A methionine on a helix of DhaL offers a binder a flexible, sulfur-containing side chain to lie against, amid other nonpolar residues and a rim of lysines and arginines. DhaL, the target here, is the ADP-binding subunit of the PTS-dependent dihydroxyacetone kinase of Lactococcus lactis subsp. lactis. Every structure and outcome below is a model's prediction rather than an experimental finding.

Target sequence: MLTIDTTIEWLGKFNEKIQENKAYLSELDGPIGDGDHGANMARGMSETMKALEVSNFGNVSEIFKKVAMTLMSKVGGASGPLYGSAFLAMSKTAIETLDTSELIYAGLEAIQKRGKAQVGEKTMVDIWSAFLNDLQTDSASKDNLEKVVKASAGLLATKGRASYLGERSIGHIDPGTQSSAYLFETLLEVVA

Starting minibinder, 94 residues: SSTAAKKAAIIKAAREALKELSPEKALEIGANLLNPEKRSKANEYFEDYADFLLDLGDFEGADDSPELKKFAMDLLRSKMKEFVESGEYEKLRQ

Modelled complex:
């Protein structure tokens, strides 16, 4: 289960993945978005880690709330509100439980409400939903996350900015699905 | 429970969220407000933040309340207009 220390470790590992892969994430975002997803996430996670370093937290819920507020206010594009809403919902759930599947369920529900997307529409919902199912069936793995990311290329974007491309969105990996894959991959590293 | 209590909670949530607003984001919103061709982009920011304030305030049924969303939108718009009109925008831009 997450503790204050393992939650900070998780977010640090996620930040490292984002920083190492920001050029790749922006490359994925070029064909179907604004080409800046990696830059936006790198800036947001850098600011998040700074905020976490100067703060003292009494519990995991307070960490998630700080993350939510920082991502909402400092990440550009649609990703800020989506990740911000997810972490805010996880903050509320963390008051009652630190069960990983319940936290991911809360984040998924918030993303669906804000983005108004369902599974199969080429958004973060696809991987949040798949990961939740993998947690619930005790089958969560980095390999399964990679499969979802790869499969996102075959989907038609019907929500968000990529939807303006119609069928031209097909053949391109969804950058939000990839960034969330890094989030879940690093979560597995601290809870395993 | 009451609408007044919910609005007070929205004001508190707005204060918390606006403290985290980066100078870069504030300049972007201010520039969009002053440019009629970019007003829709400013409205996108206000809508996103209004929805976030409703979630941050943790109100039962808040996401189904047009009144509370309008209040949050008006509050954010007023705060940014105040920021622009006070001269703080020009100081920050320089």
């Amino acid at each position: 289960m997450l503790t204050i220390d393992t939650t900070i470790e998780w977010l640090g590992k996620f930040n490292e993945k984002i920083q190492e892969n920001k050029a790749y994430l922006s490359e994925l975002d070029g064909p179907i978005g604004d080409g800046d997803h990696g830059a936006n996430m790198a800036r947001g996670m850098s600011e998040t880690m700074k905020a976490l370093e100067v703060s003292n937290f009494g519990n995991v819920s307070e960490i998630f709330k700080k993350v939510a507020m920082t991502l909402m206010s400092k990440v550009g594009g649609a990703s800020g509100p989506l990740y911000g809403s997810a972490f805010l919902a996880m903050s509320k759930t963390a008051i009652e439980t630190l069960d990983t599947s319940e936290l991911i369920y809360a984040g998924l529900e918030a993303i669906q409400k804000r983005g108004k997307a369902q599974v199969g529409e080429k958004t973060m919902v696809d991987i949040w939903s798949a990961f939740l199912n993998d947690l619930q069936t005790d089958s969560a793995s980095k390999d399964n996350l990679e499969k979802v990311v790869k499969a996102s290329a075959g989907l038609l974007a019907t929500k968000g900015r990529a939807s303006y491309l119609g069928e031209r969105s097909i053949g391109h990996i969804d950058p939000g699905t990839q960034s969330s894959a890094y989030l879940f991959e690093t979560l597995l590293e601290v809870v395993a | 429970s009451s609408t007044a209590a919910k609005k007070a909670a929205i004001i508190k949530a707005a204060r918390e969220a606006l403290k985290e607003l980066s100078p870069e984001k504030a300049l972007e919103i201010g520039a969009n407000l002053l440019n009629p061709e970019k007003r829709s982009k400013a409205n996108e920011y206000f809508e996103d933040y209004a929805d976030f304030l409703l979630d941050l305030g943790d109100f039962e049924g808040a996401d189904d309340s047009p009144e509370l969303k309008k209040f949050a939108m008006d509050l954010l718009r007023s705060k940014m207009k105040e920021f622009v009109e006070s001269g703080e925008y020009e100081k920050l831009r320089q």

The methionine is target M72. From the binder's third helix, Y49 meets target M72 and S73, while F52 lies among target A68, M69, M72, G84 and L88. In the following loop, binder D58 and D63 form salt bridges with target K92 and K113, respectively. Each mutant is built on and compared with the current lead, initially this design. Residues belong to the binder unless marked as the target's.

## Mutant 1: positions 48 and 55

D48->V + D55->W leaves predicted binding about the same. V48 keeps the contact with target P81 and adds target M72 and R114. W55 trades a backbone hydrogen bond to target K92 for packing against target K65, L88 and S91. Meanwhile, L56 leaves target L88, so gains and losses may cancel.

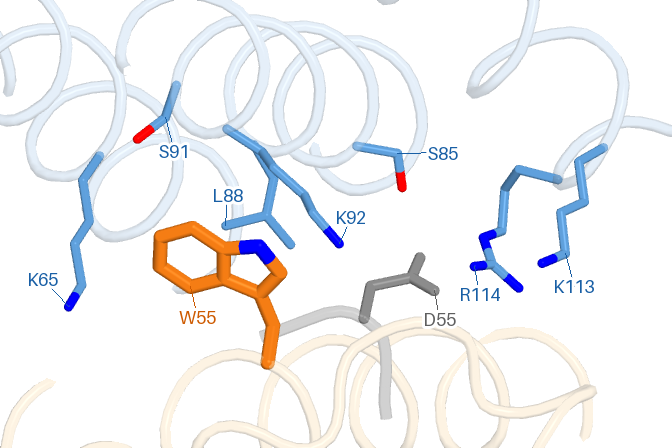
D55->W near target K65, L88, S91 and K92, with the old side chain gray, the new one orange and target residues blue. The close-ups each come from a single predicted structure, whose polar contacts are dashed; the text follows the consensus of the predictions, so the two can differ.

## Mutant 2: positions 49 and 55

With Y49->F + D55->E, predicted binding holds steady. Lacking the hydroxyl, F49 loses the hydrogen bond to the backbone of target M72 but still rests against that residue. The longer E55 forms salt bridges with target K92 and K113, perhaps compensating.

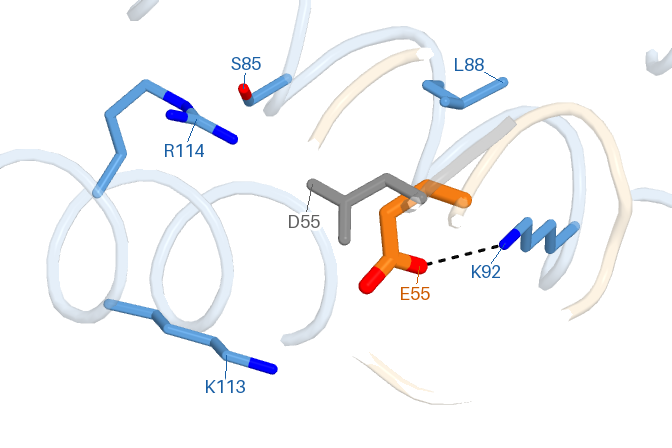
D55->E beside target K92 and K113.

## Mutant 3: positions 24 and 52

E24->Q + F52->T makes predicted binding far weaker, and the binder can no longer be placed reliably. E24 only grazes target R43 in the current lead, whereas F52 covers the nonpolar patch. Replacing that ring with a small, polar threonine is the likelier cause, though neither change is tested alone.

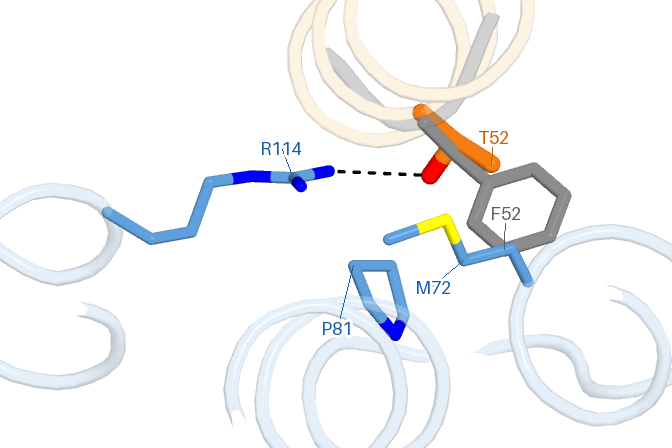
F52->T near target M72, P81 and R114, with the old binder laid onto the new pose.

## Mutant 4: positions 17 and 55

For A17->F + D55->E, predicted binding is stronger. On the first helix, alanine scarcely reaches target M69 and S73, while phenylalanine packs against both and against target M72. Methionines are good partners for aromatic rings. E55 keeps its backbone hydrogen bond to target K92 and adds a salt bridge.

D55->E brings no net gain in mutant 2, which hints at F17 without isolating it. Both changes are carried forward in the current lead.

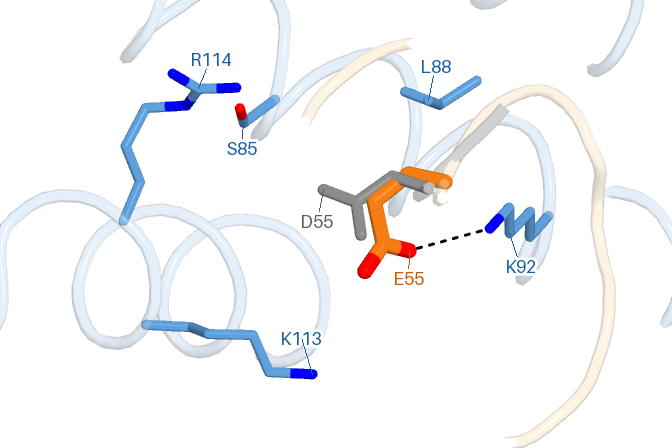
D55->E with target L88, K92 and K113.

## Mutant 5: positions 21, 52 and 56

L21->S + F52->W + L56->I gives far weaker predicted binding. In the current lead, L21 brushes target S73, and L56 joins F52 on target M69 and L88. The mutant has no dependable pose to inspect. Tryptophan may be too bulky for the space F52 fills, but the other changes could contribute.

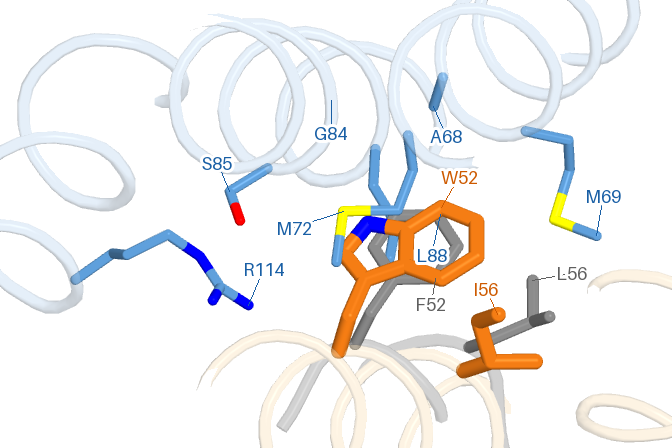
F52->W + L56->I among target A68, M69, M72 and L88.

## Mutant 6: positions 20 and 63

After E20->M + D63->E, predicted binding is essentially unchanged. E20's salt bridge to target K66 and backbone hydrogen bond to target S73 give way to methionine packing on target K66, M69 and T70, apparently an even trade. E63 preserves the charge pairing with target K113.

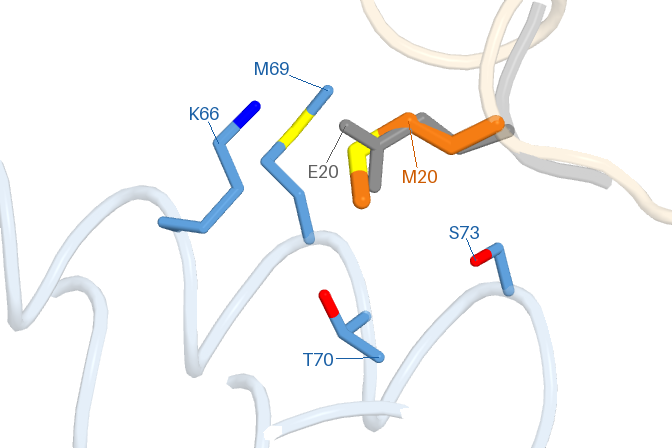
E20->M beside target K66, M69, T70 and S73.

## Mutant 7: positions 11, 34 and 57

I11->V + L34->A + G57->L has little effect on predicted binding. None of these positions consistently touches the target, before or after. Elsewhere, E20 switches its salt bridge from target K66 to target K74. The current lead stays.

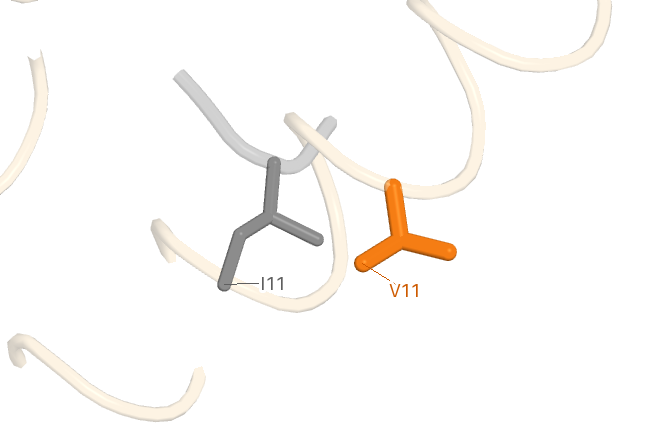
I11->V, with no target residue close enough to draw.

## Mutant 8: positions 11, 63 and 81

With I11->V + D63->E + K81->E, predicted binding is weaker. Position 63 loses its salt bridge to target K113, while positions 11 and 81 remain off the interface. Glutamate keeps that bridge in mutant 6, so its extra length alone is an unconvincing explanation. The contacts leave the cause open.

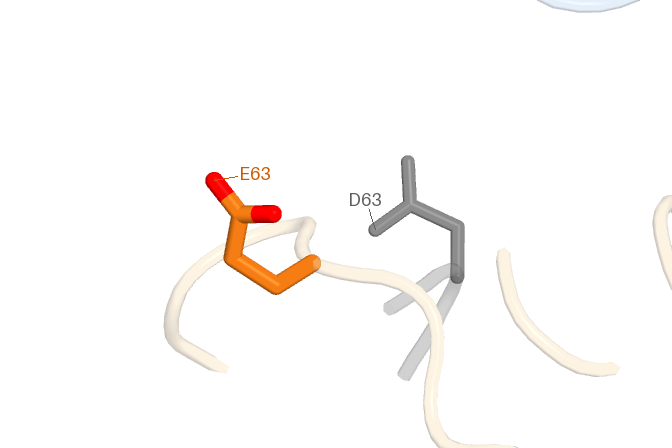
D63->E, with the old binder laid onto the new pose and no target residue in range.

## Mutant 9: positions 17, 20 and 63

F17->Y + E20->M + D63->P weakens predicted binding. Y17 gains a hydrogen bond to the backbone of target M72 but loses its packing on target M69. M20 and P63 give up salt bridges to target K66 and K113, respectively. Since mutant 6 tolerates M20, suspicion falls on the more polar ring or the proline.

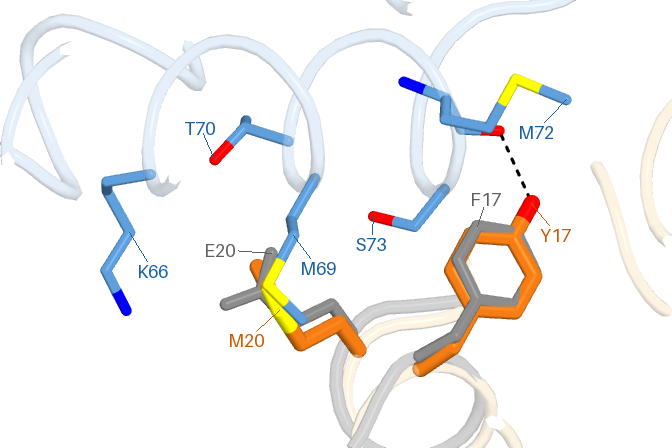
F17->Y + E20->M near target K66, M69, M72 and S73.

## Mutant 10: positions 16 and 20

Under E16->I + E20->M, predicted binding stays level. The salt bridges to target K65 and K66 disappear. M20 rests on target M69, which I16 only skims. These charge pairs on the first helix seem dispensable, perhaps because exposed charges are already well served by water.

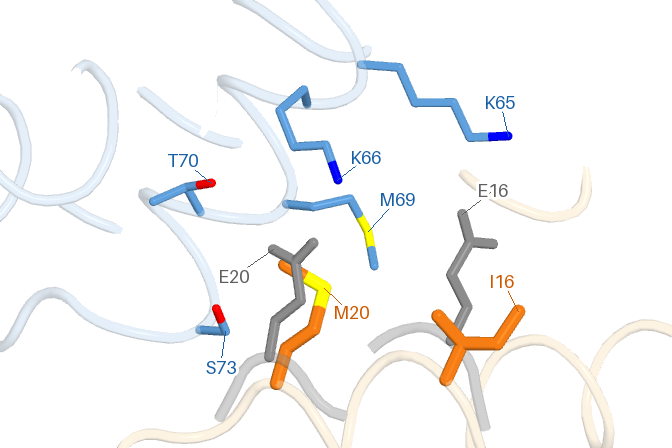
E16->I + E20->M beside target K65, K66 and M69.

## Mutant 11: positions 22 and 52

S22->L + F52->V leaves predicted binding much weaker. L22 retains the contact with target K74 and adds a backbone hydrogen bond with target S73. V52 still touches target M69 and M72 but loses target A68 and L88, and the binder shifts. Nonpolar character alone seems insufficient at position 52, where the ring's reach probably matters too.

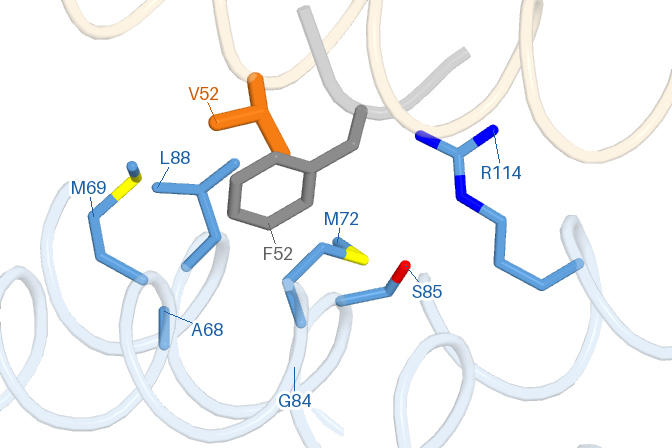
F52->V among target A68, M69, M72 and L88.

## Mutant 12: positions 17, 21 and 51

For F17->I + L21->G + D51->Y, predicted binding is probably weaker. Neither I17 nor G21 maintains contact with the target, and the binder moves. Y51 now leans on target R114, which may not repay the loss of F17's packing on the target methionines.

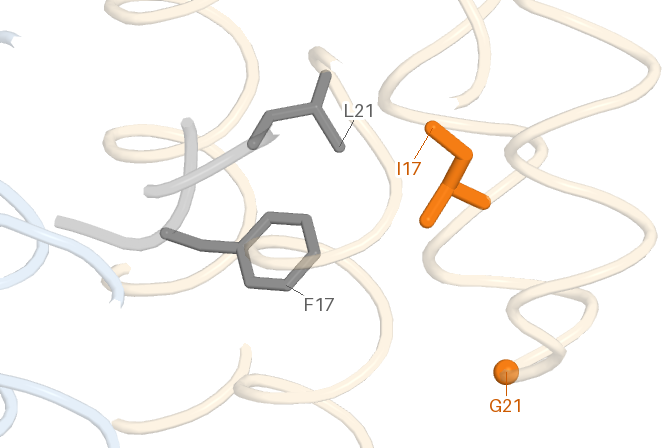
F17->I + L21->G, with the old binder overlaid on the new pose and no target residue near enough to show.

## Mutant 13: positions 22 and 49

S22->Y + Y49->D makes little difference to predicted binding. Y22 loses the contact with target K74, while D49 still meets target M72. As the binder repositions, F17 leaves the target methionines and D51 forms a salt bridge with target R114. The new contacts may offset the lost ones.

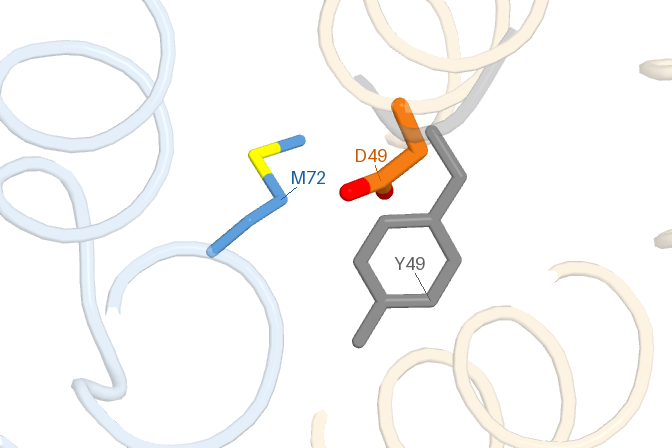
Y49->D next to target M72.

## Mutant 14: positions 23, 26 and 63

With P23->D + A26->K + D63->E, predicted binding is about the same. Positions 23 and 26, on the second helix, make no lasting target contact in either form. E63 merely grazes target K113, so that salt bridge can apparently lapse without a net penalty.

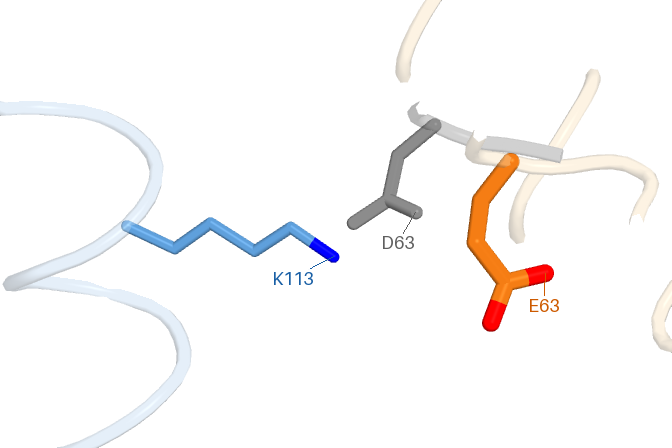
D63->E beside target K113.

## Mutant 15: positions 7 and 25

K7->I + K25->L makes predicted binding stronger. K25 hardly reaches target S73 and G76, whereas L25 settles against target K74 and G76, where a target helix runs into a loop. Nearby, E20 and S22 gain backbone hydrogen bonds with target K74 and S73, respectively.

Leucine plausibly suits this spot by offering nonpolar surface and removing a positive charge near a target lysine. Position 7 stays off the interface, though an indirect effect is possible. Both changes join the current lead.

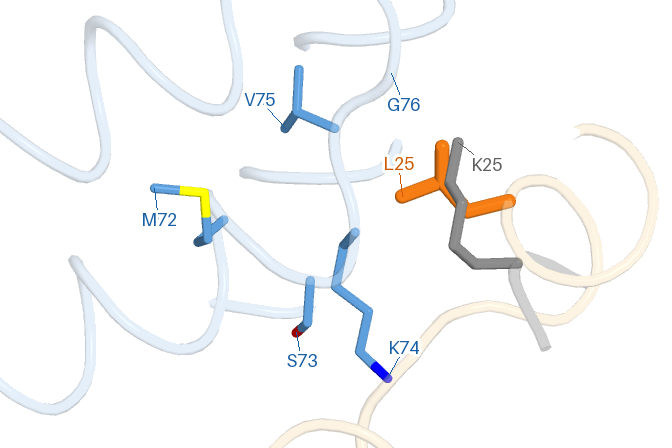
K25->L near target S73, K74, V75 and G76.

## Mutant 16: positions 17 and 52

After F17->N + F52->W, predicted binding is far weaker, and no trustworthy pose emerges. Both phenylalanines covering target M69 and M72 are replaced, one by a small polar group and one by a larger ring. Either could be responsible, although W52 also appears in the failed mutant 5.

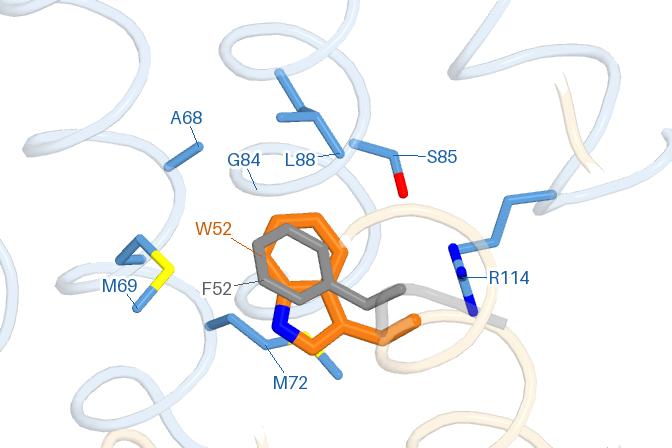
F52->W with target A68, M69, M72 and L88.

## Mutant 17: positions 23 and 43

P23->D + N43->D barely moves predicted binding. Neither position engages the target before or after. Elsewhere, L25 slips off target G76 and E55 loses a salt bridge to target K113, at no evident cost.

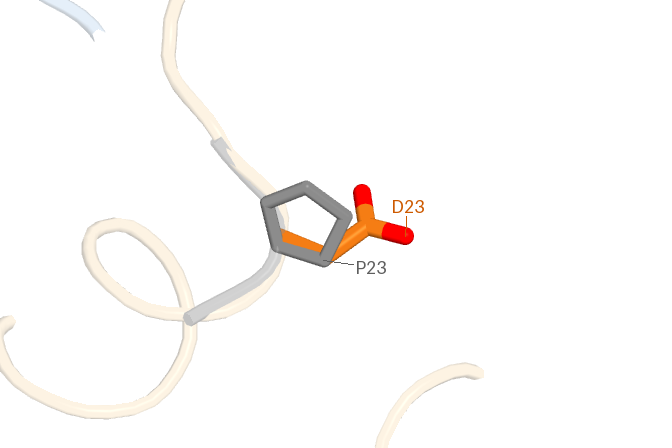
P23->D, with no target residue within drawing distance.

## Mutant 18: positions 34, 47 and 57

With L34->A + E47->D + G57->L, predicted binding is stronger. The contacts do not explain why: positions 34 and 57 stay off the interface, D47 only begins to brush target R114, and E55 loses its salt bridges.

Leucine favors helices more than glycine does, so an effect on the binder's fold is conceivable. However, A34 and L57 bring no gain in the different background of mutant 7. All three changes enter the current lead.

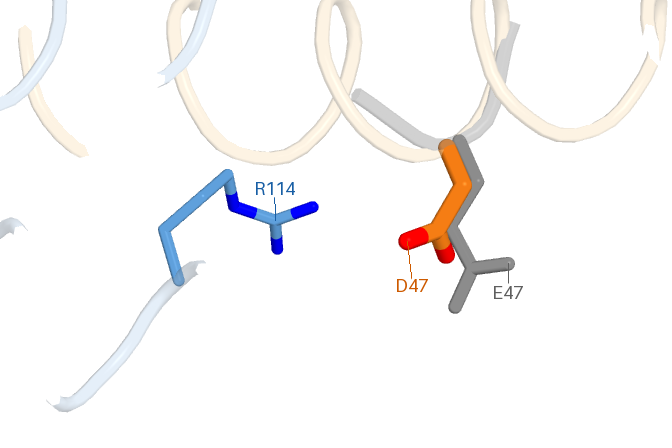
E47->D beside target R114.

## Mutant 19: positions 17 and 65

F17->Y + S65->A yields much weaker predicted binding. Y17 loses the packing on target M69, M72 and S73, the binder shifts, and backbone hydrogen bonds with target S73 and K74 disappear. Position 65 has no stable target contact either way. Together with mutant 9, this suggests that a hydroxyl fits poorly at position 17.

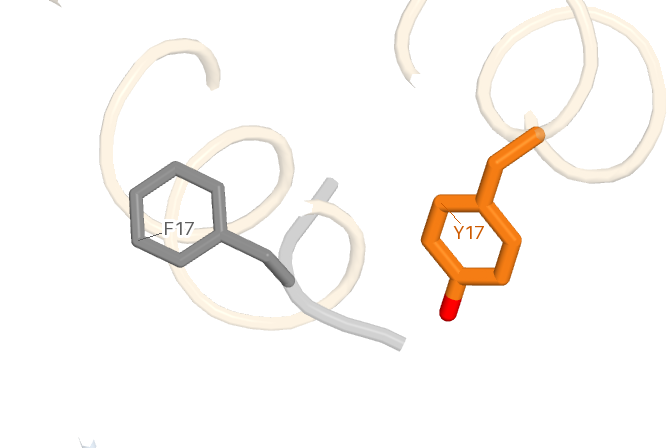
F17->Y, with the old binder laid onto the new pose and no target residue close enough to appear.

## What DhaL wants from a binder

The best design is mutant 18, whose predicted binding is far stronger than that of the start. It carries K7->I + A17->F + K25->L + L34->A + E47->D + D55->E + G57->L.

Final sequence: SSTAAKIAAIIKAAREFLKELSPELALEIGANLANPEKRSKANEYFDDYADFLLELLDFEGADDSPELKKFAMDLLRSKMKEFVESGEYEKLRQ

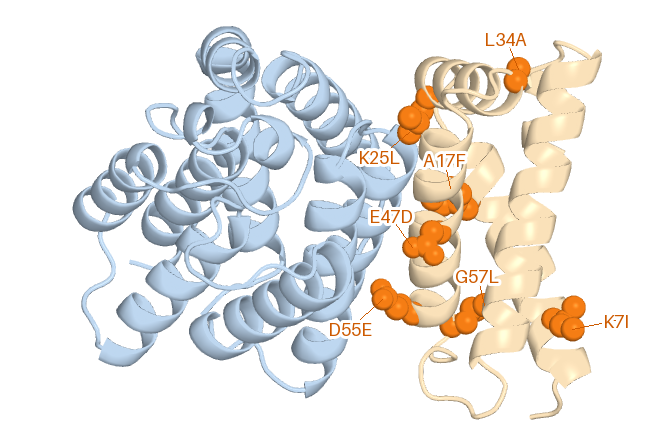
The final complex, with the target pale blue, the binder pale orange and side chains that differ from the start as orange spheres.

The predictions favor phenylalanines at binder positions 17 and 52, both lying on target M69 and M72, with F52 also reaching target A68 and L88. Leucines extend this nonpolar core, L56 on target K65 and L88, and L25 on target K74 and G76. Hydrogen bonds involving the backbone link E20, S22 and Y45 to target K74, S73 and G77, respectively.

Acidic side chains complement the positive rim: D48 and D51 pair with target R114, and D58 and E60 with target K92. Salt bridges from positions 16, 20, 55 and 63 look more negotiable, as does the side chain at position 49.

The changes to avoid are threonine, valine or tryptophan at position 52, and tyrosine, asparagine or probably isoleucine at position 17, although each is seen only alongside other changes. Overall, the predictions favor flat, nonpolar rings of phenylalanine's size over the target's methionines, with leucines beside them and acids around the edge.